Side-chain swaps in a minibinder against a bacterial ATP-dependent DNA helicase

The starting design was a 75-residue minibinder that set its β-strands and a loop against a site of helices and loops on a bacterial ATP-dependent DNA helicase. No assay was performed, so every structure and every effect on binding described here is a model's prediction.

Target sequence: MNINTVEGVDRALFDELIAVRKKLSEDLDIAPVSIFSDYTLEEFAKRKPESKQDMISIDGVGSYKLKHYCPMFLETIQSYKAQI

Starting design: SIYELSEAERAFVKEEIAKYGLEEFEAEFLARDDVNTMYSIIVWDKGEYVPFGVLFVSPKGEKTLVPTNKKFQNQ

Predicted starting complex, target first:
Amino acid sequence: MNINTVEGVDRALFDELIAVRKKLSEDLDIAPVSIFSDYTLEEFAKRKPESKQDMISIDGVGSYKLKHYCPMFLETIQSYKAQI
Amino acid sequence: SIYELSEAERAFVKEEIAKYGLEEFEAEFLARDDVNTMYSIIVWDKGEYVPFGVLFVSPKGEKTLVPTNKKFQNQ
Repeated sequence: MNINTVEGVDRALFDELIAVRKKLSEDLDIAPVSIFSDYTLEEFAKRKPESKQDMISIDGVGSYKLKHYCPMFLETIQSYKAQI
Repeated sequence: SIYELSEAERAFVKEEIAKYGLEEFEAEFLARDDVNTMYSIIVWDKGEYVPFGVLFVSPKGEKTLVPTNKKFQNQ
């Protein structure tokens, strides 16, 4: 639980976000890169955004993705943070 | 800015999606590396926005639109 710094990428969370992207890719029949790039998922794991407002400021998050994809990633981030 | 498509890039996407019977789309910045700037292309299809694929733009302005939604890959 103490493997993270404020500025470092949380690799445990990153792995969870990769899994969310994979499931969404399978459910929607689209390539994972079309959901979010690895760079964006690393930023999610680093910054741990807690709201859509926080997410929209991260490169690779636009209006469509904010509405359709971000809720699942936000829920995962929030649940992850609650487990510590 | 790299977050928005140029007029040339918009015209290219419009021409390419027309091959699928589509007219309207939105683009969202996806990523950039030293090879390409990439945009998610989301098309208006039968009353809803649907993910279509990825537009790749090279530093020289070469454009490639790749369908990444299986709905558009075998049609």

On the binder's first strand, Glu28 hydrogen-bonded to the backbone of target Ser63, Tyr64 and Lys65, while Phe29 and Leu30 rested against target Asp59 and Val33. Binder Ile42, Tyr49 and Pro51 gathered around target Tyr64, and binder Ser40 hydrogen-bonded to target Lys65. The binder loop from Thr68 to Lys70 ran alongside target Asp29 to Ala31, and binder Tyr3 reached target Asp59. Each variant was made from, and compared with, the best design up to that point, called the parent sequence.

1. L30K+V50L+K70L replaced binder Leu30, which lay against target Val33; Val50, which grazed target Tyr64; and Lys70, which formed a salt bridge and a backbone hydrogen bond with target Asp29. Set against the parent sequence, its predicted affinity came out far behind. No reliable complex was obtained. Losing the salt bridge or placing a positive charge near target Lys65 may have hurt, but the swaps were not separated.

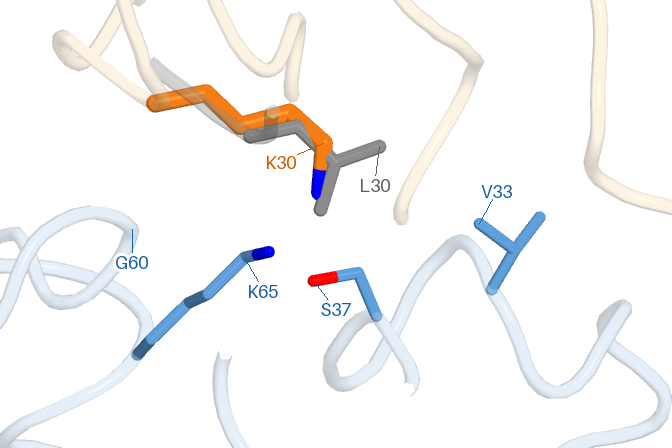
L30K near target Val33, Ser37, Gly60 and Lys65, with the old side chain gray, the new one orange and target residues blue. The close-ups each come from a single predicted structure, whose polar contacts are dashed; the text goes by what most predictions agree on, which may be fewer bonds.

2. F29H changed the binder phenylalanine that rested on target Asp59. The variant was predicted to bind much worse. Its placement on the target was uncertain, which suggested that a smaller, more polar ring could not stand in for the phenyl group.

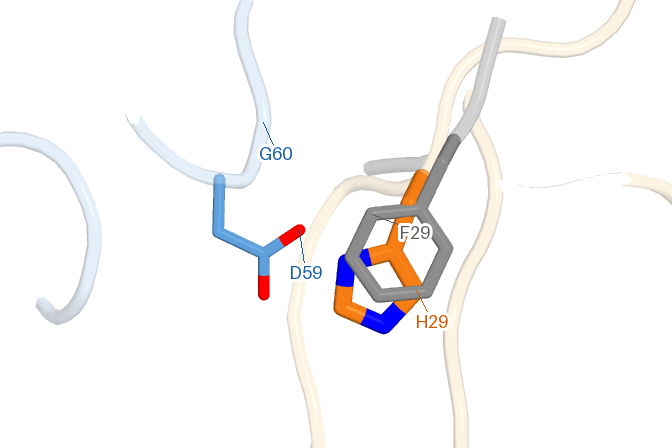
F29H beside target Asp59 and Gly60.

3. P51A removed a proline in the binder's third strand that contacted target Tyr64. In terms of predicted binding, this was a large step backward, with no dependable docking. Proline rings often stack well on aromatics, and alanine probably gave up both that surface and the backbone's rigidity.

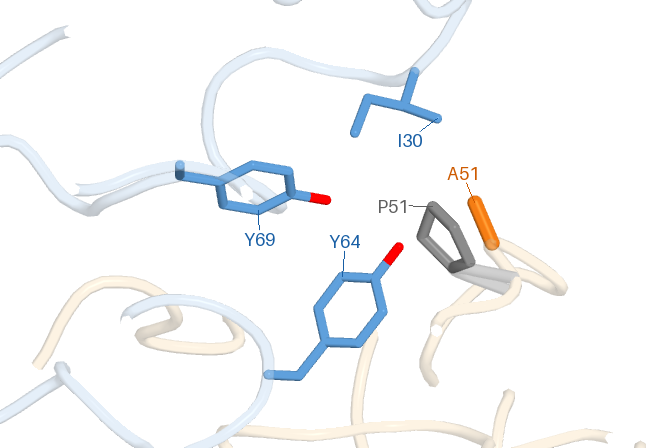
P51A overlaid on the parent's pose, with target Ile30, Tyr64 and Tyr69.

4. I42W enlarged a residue on the binder's second strand that also leaned on target Tyr64. The swap was expected to make a far looser binder. No orientation could be trusted, perhaps because the fused rings of tryptophan were too broad for the space.

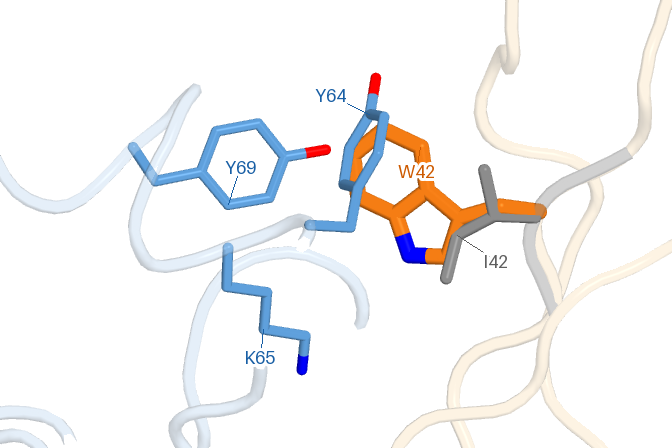
I42W overlaid on the parent's pose, with target Tyr64, Lys65 and Tyr69.

5. A31R put a long, positive side chain in place of binder Ala31, which only brushed target Ser37. The predicted binding outlook was strongly negative. The binder found no settled position, and arginine's length or charge may have suited this spot poorly.

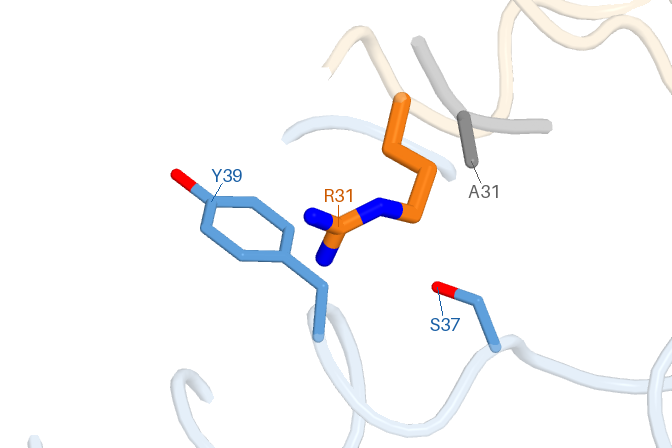
A31R near target Ser37 and Tyr39.

6. L30F made the binder's contact with target Val33 aromatic. Its computed affinity fell far behind that of the parent sequence. The complex was poorly defined, suggesting that extra hydrophobic bulk was unwelcome here.

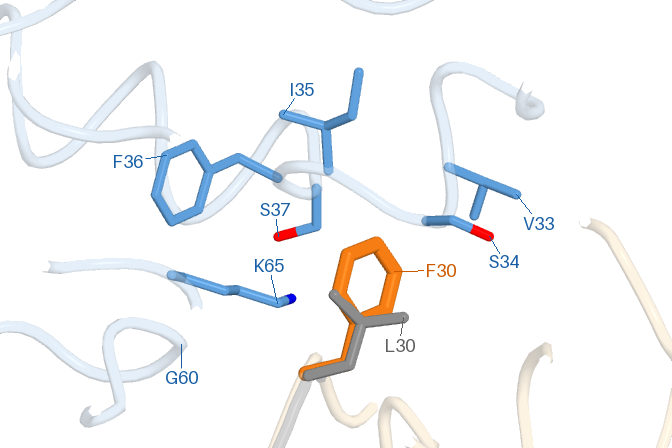
L30F among target Val33, Ser34, Ser37, Gly60 and Lys65.

7. F29Y added a hydroxyl to the binder ring lying on target Asp59. This variant was predicted to bind about as well as the parent sequence, which was retained. Tyr29 made only glancing contact with target Asp59, Gly60 and Lys65. Given the histidine result, the six-membered ring seemed to matter, while the hydroxyl added nothing evident.

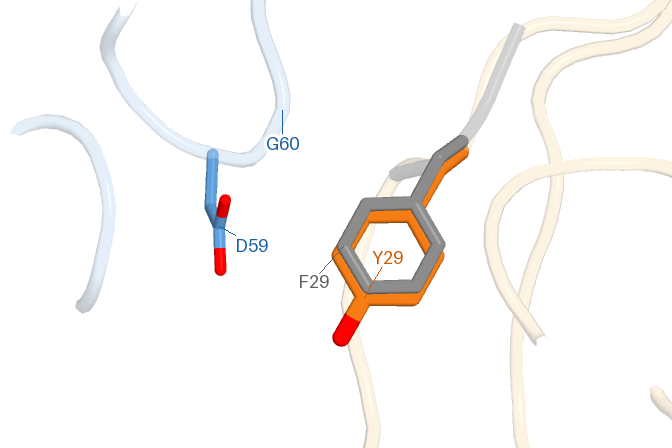
F29Y beside target Asp59 and Gly60.

8. F29S+A31G+I42V shrank binder Phe29, Ala31 and Ile42, which had respectively rested on target Asp59, skimmed Ser37 and contacted Tyr64. For predicted binding, the combination was a major setback and yielded no credible complex. Each swap removed surface, and glycine may have loosened the strand, but their shares of the loss were unknown.

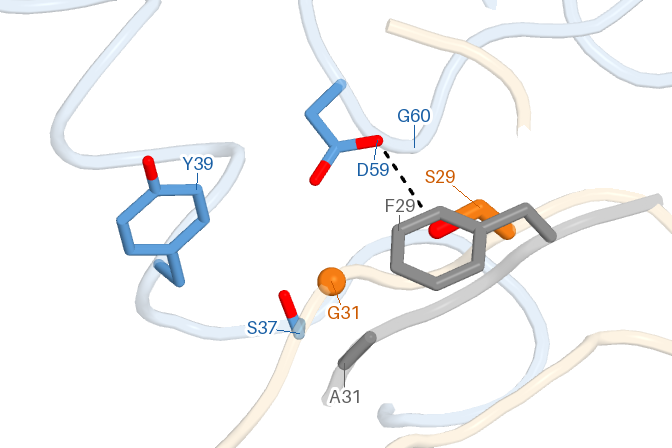
F29S and A31G with target Ser37, Tyr39, Asp59 and Gly60.

9. L30W placed the largest aromatic side chain where binder Leu30 met target Val33. It was expected to leave the binder much looser. As with phenylalanine, the docking was unresolved, reinforcing the inference that a large ring did not fit.

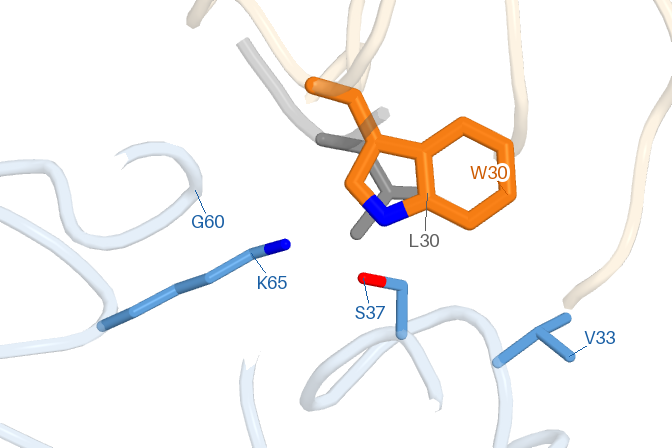
L30W near target Val33, Ser37, Gly60 and Lys65.

10. N69Q lengthened by one methylene the binder loop residue that lay against target Ile30. The computed outlook for binding was sharply negative. No reliable arrangement emerged to explain why, although asparagine can support loop conformations that glutamine favors less.

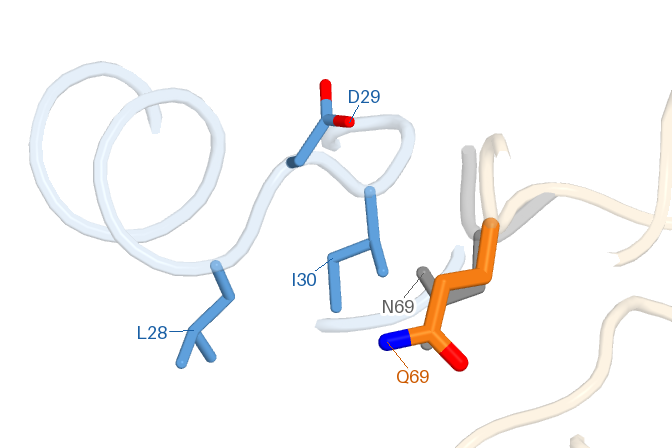
N69Q alongside target Leu28, Asp29 and Ile30.

11. E28D+Y49W+K70R altered binder Glu28, bonded to the backbone of target Ser63 through Lys65; Tyr49, against target Tyr64; and Lys70, paired with target Asp29. The variant's predicted affinity trailed the parent's by a wide margin. Although each swap preserved charge or aromaticity, the binder could not be placed with confidence. Aspartate may have been too short to reach the backbone, but it was not tested alone.

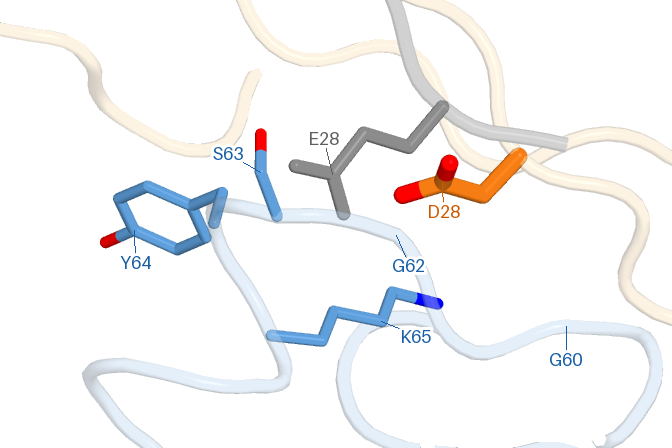
E28D with target Gly60, Gly62, Ser63, Tyr64 and Lys65.

12. E28N+Y49L+N69Q changed the same backbone-bonding glutamate, along with binder Tyr49 and Asn69, which contacted target Tyr64 and Ile30. The variant was modelled as binding far worse, without a well-defined complex. N69Q had been very damaging by itself, so little could be learned about the other swaps.

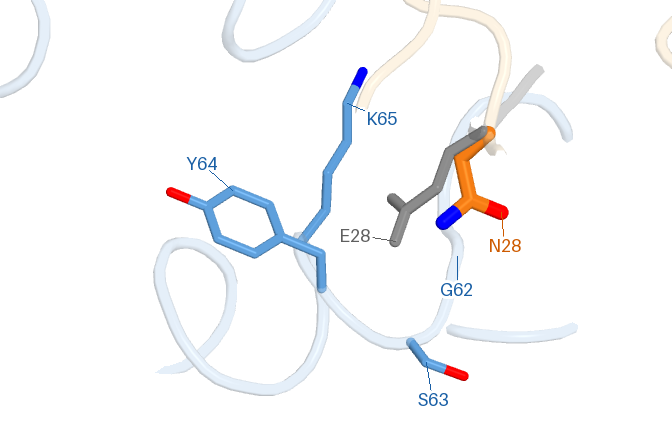
E28N with target Gly62, Ser63, Tyr64 and Lys65.

13. L30D exchanged the binder leucine against target Val33 for a short acidic residue. In terms of predicted binding, it was a large improvement, and the variant became the parent sequence. Asp30 formed a salt bridge with target Lys65. The position apparently rewarded a compact negative charge more than hydrophobic contact, consistent with the poor showing of the aromatics and of the variant carrying lysine here.

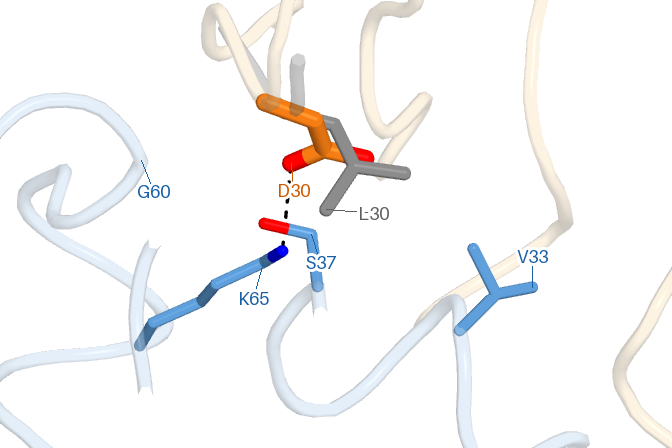
L30D near target Val33, Ser37, Gly60 and Lys65.

14. E28N+D30Q+I42V replaced binder Glu28, bonded to the backbone of target Ser63 and Tyr64; Asp30, paired with target Lys65; and Ile42, against target Tyr64. These swaps were expected to make a much looser binder, and no trustworthy docking resulted. Neutralizing both acids was a plausible cause, though the smaller valine could have contributed.

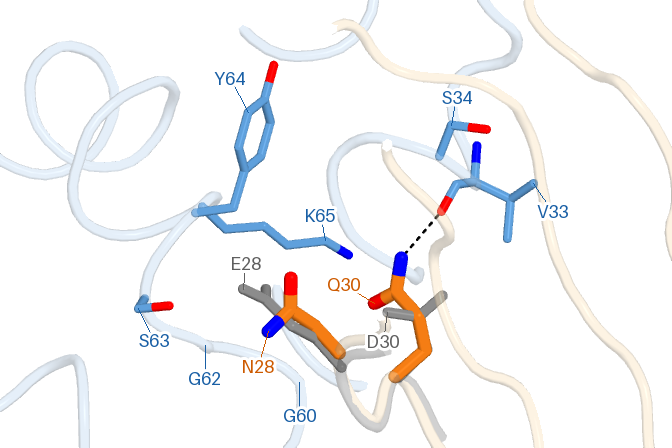
D30Q and E28N with target Val33, Gly60, Ser63, Tyr64 and Lys65.

15. V50P introduced proline into the binder's third strand, where valine had only grazed target Tyr64. The predicted outlook was very unfavorable, and the binding geometry was indeterminate. Lacking a backbone NH, proline may have distorted the strand that presented binder Tyr49 and Pro51.

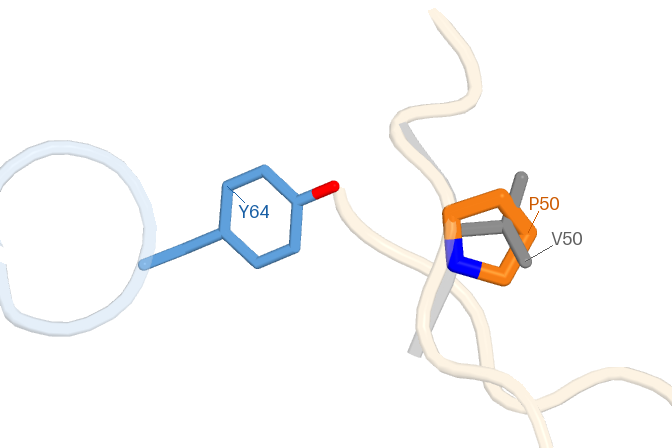
V50P overlaid on the parent's pose, with target Tyr64.

16. V54K put a charge on that same strand, where binder Val54 lightly touched target Val33 and Ser34. Its computed affinity came out well behind the parent's, with no convincing placement. Lysine was probably a poor neighbor for the nonpolar Val33, and it also favors strands less than valine does.

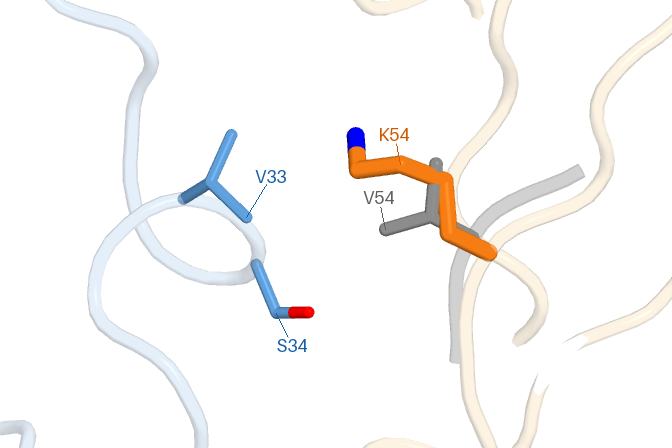
V54K near target Val33 and Ser34.

17. A31H gave an imidazole ring to binder position 31, where alanine had skimmed target Ser37. The variant was predicted to bind far better and became the parent sequence. His31 settled against target Tyr39. Binder Asp30 gained hydrogen bonds to target Ser37 and, backbone to backbone, to Gly60, against which it now lay, while binder Tyr3 lost its hold on target Asp59. A compact ring, unlike arginine, seemingly matched the tyrosine and helped seat the strand.

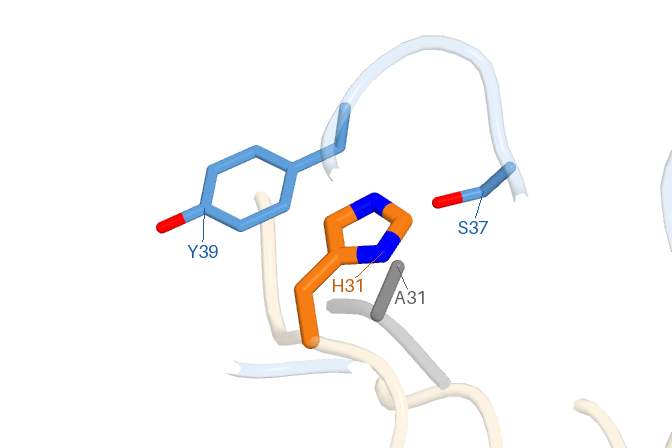
A31H near target Ser37 and Tyr39.

18. Y3H+E28Q+N69D changed binder Tyr3, now only faintly touching target Asp59; Glu28, bonded to the backbone of target Ser63 and Tyr64; and Asn69, against target Ile30. For predicted binding, this was a long step backward. His3 and Asp69 kept the same neighbors, but Gln28 bonded instead to the backbone of target Gly60 and Gly62. Binder Asp30 lost its salt bridge, Met38 left target Val33, and Pro51 shifted from target Tyr64 to Ser34, while Thr68 picked up Val33. Losing the charge at position 28 may have displaced the binder, although that swap was not isolated.

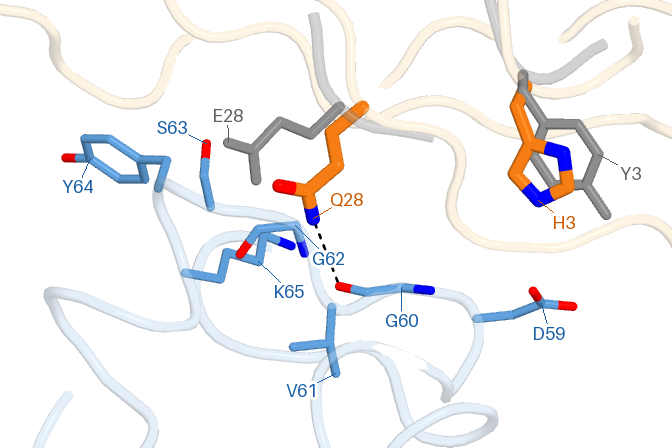
E28Q and Y3H with target Asp59, Gly60, Gly62, Ser63, Tyr64 and Lys65.

19. I42Y+P59K+P67L replaced binder Ile42, against target Tyr64, and two binder prolines that had no persistent target contact. The swaps were expected to make a tighter binder, and all were carried forward. Tyr42 lay against target Tyr64, while binder Glu28 ceased to press on that residue; Lys59 and Leu67 made no lasting contact. A single aromatic ring may have fitted where tryptophan did not, but the proline swaps could have acted through the fold, so the gain could not be assigned.

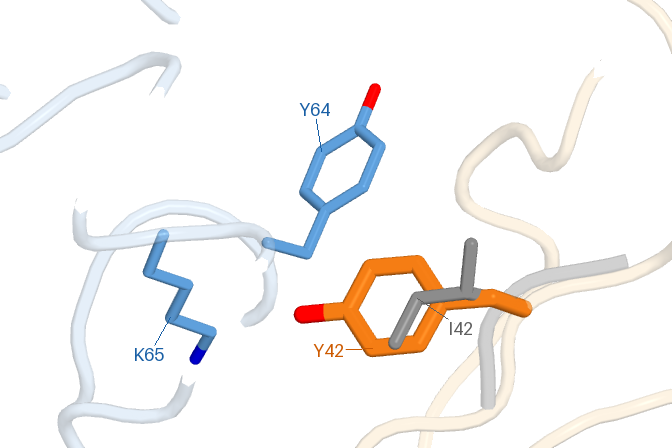
I42Y beside target Tyr64 and Lys65.

This last variant was the best overall, carrying L30D+A31H+I42Y+P59K+P67L. It was predicted to bind far better than the starting design, with a confidently modelled interface.

Final design: SIYELSEAERAFVKEEIAKYGLEEFEAEFDHRDDVNTMYSIYVWDKGEYVPFGVLFVSKKGEKTLVLTNKKFQNQ

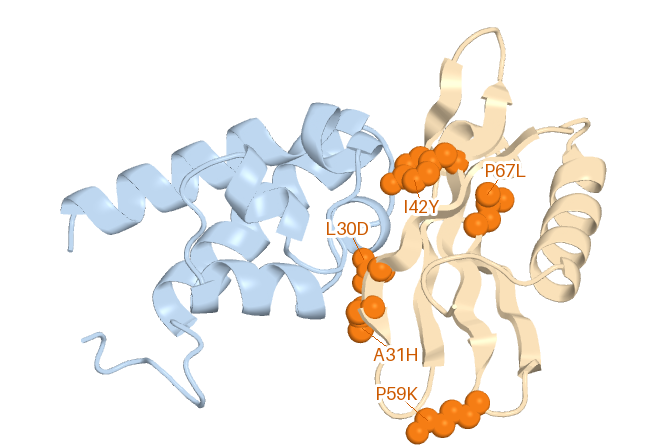
The whole final complex, with the target pale blue, the binder pale orange and side chains that differ from the start as orange spheres.

The predictions favored a binder whose first strand carried glutamate at 28 for the backbone of target Ser63 and Tyr64, phenylalanine or tyrosine at 29 by target Asp59, aspartate at 30 for target Lys65 and Ser37, and histidine at 31 against target Tyr39. The evidence for aspartate and histidine came from single swaps, whereas glutamate was only ever changed in combination. Target Tyr64 was best served by binder Pro51 together with tyrosine, or earlier isoleucine, at 42, and target Val33 by nonpolar Met38 and Val54. Binder Thr68, Asn69 and Lys70 held the other edge, pairing with the backbone of target Ala31 and Asp29 and contacting Ile30.

The predictions argued against histidine at binder position 29, large aromatics at 30, arginine at 31, tryptophan at 42, proline at 50, alanine at 51, lysine at 54 and glutamine at 69. Overall, they favored well-placed acids near the target's Ser63 to Lys65 segment and modestly sized rings against its tyrosines.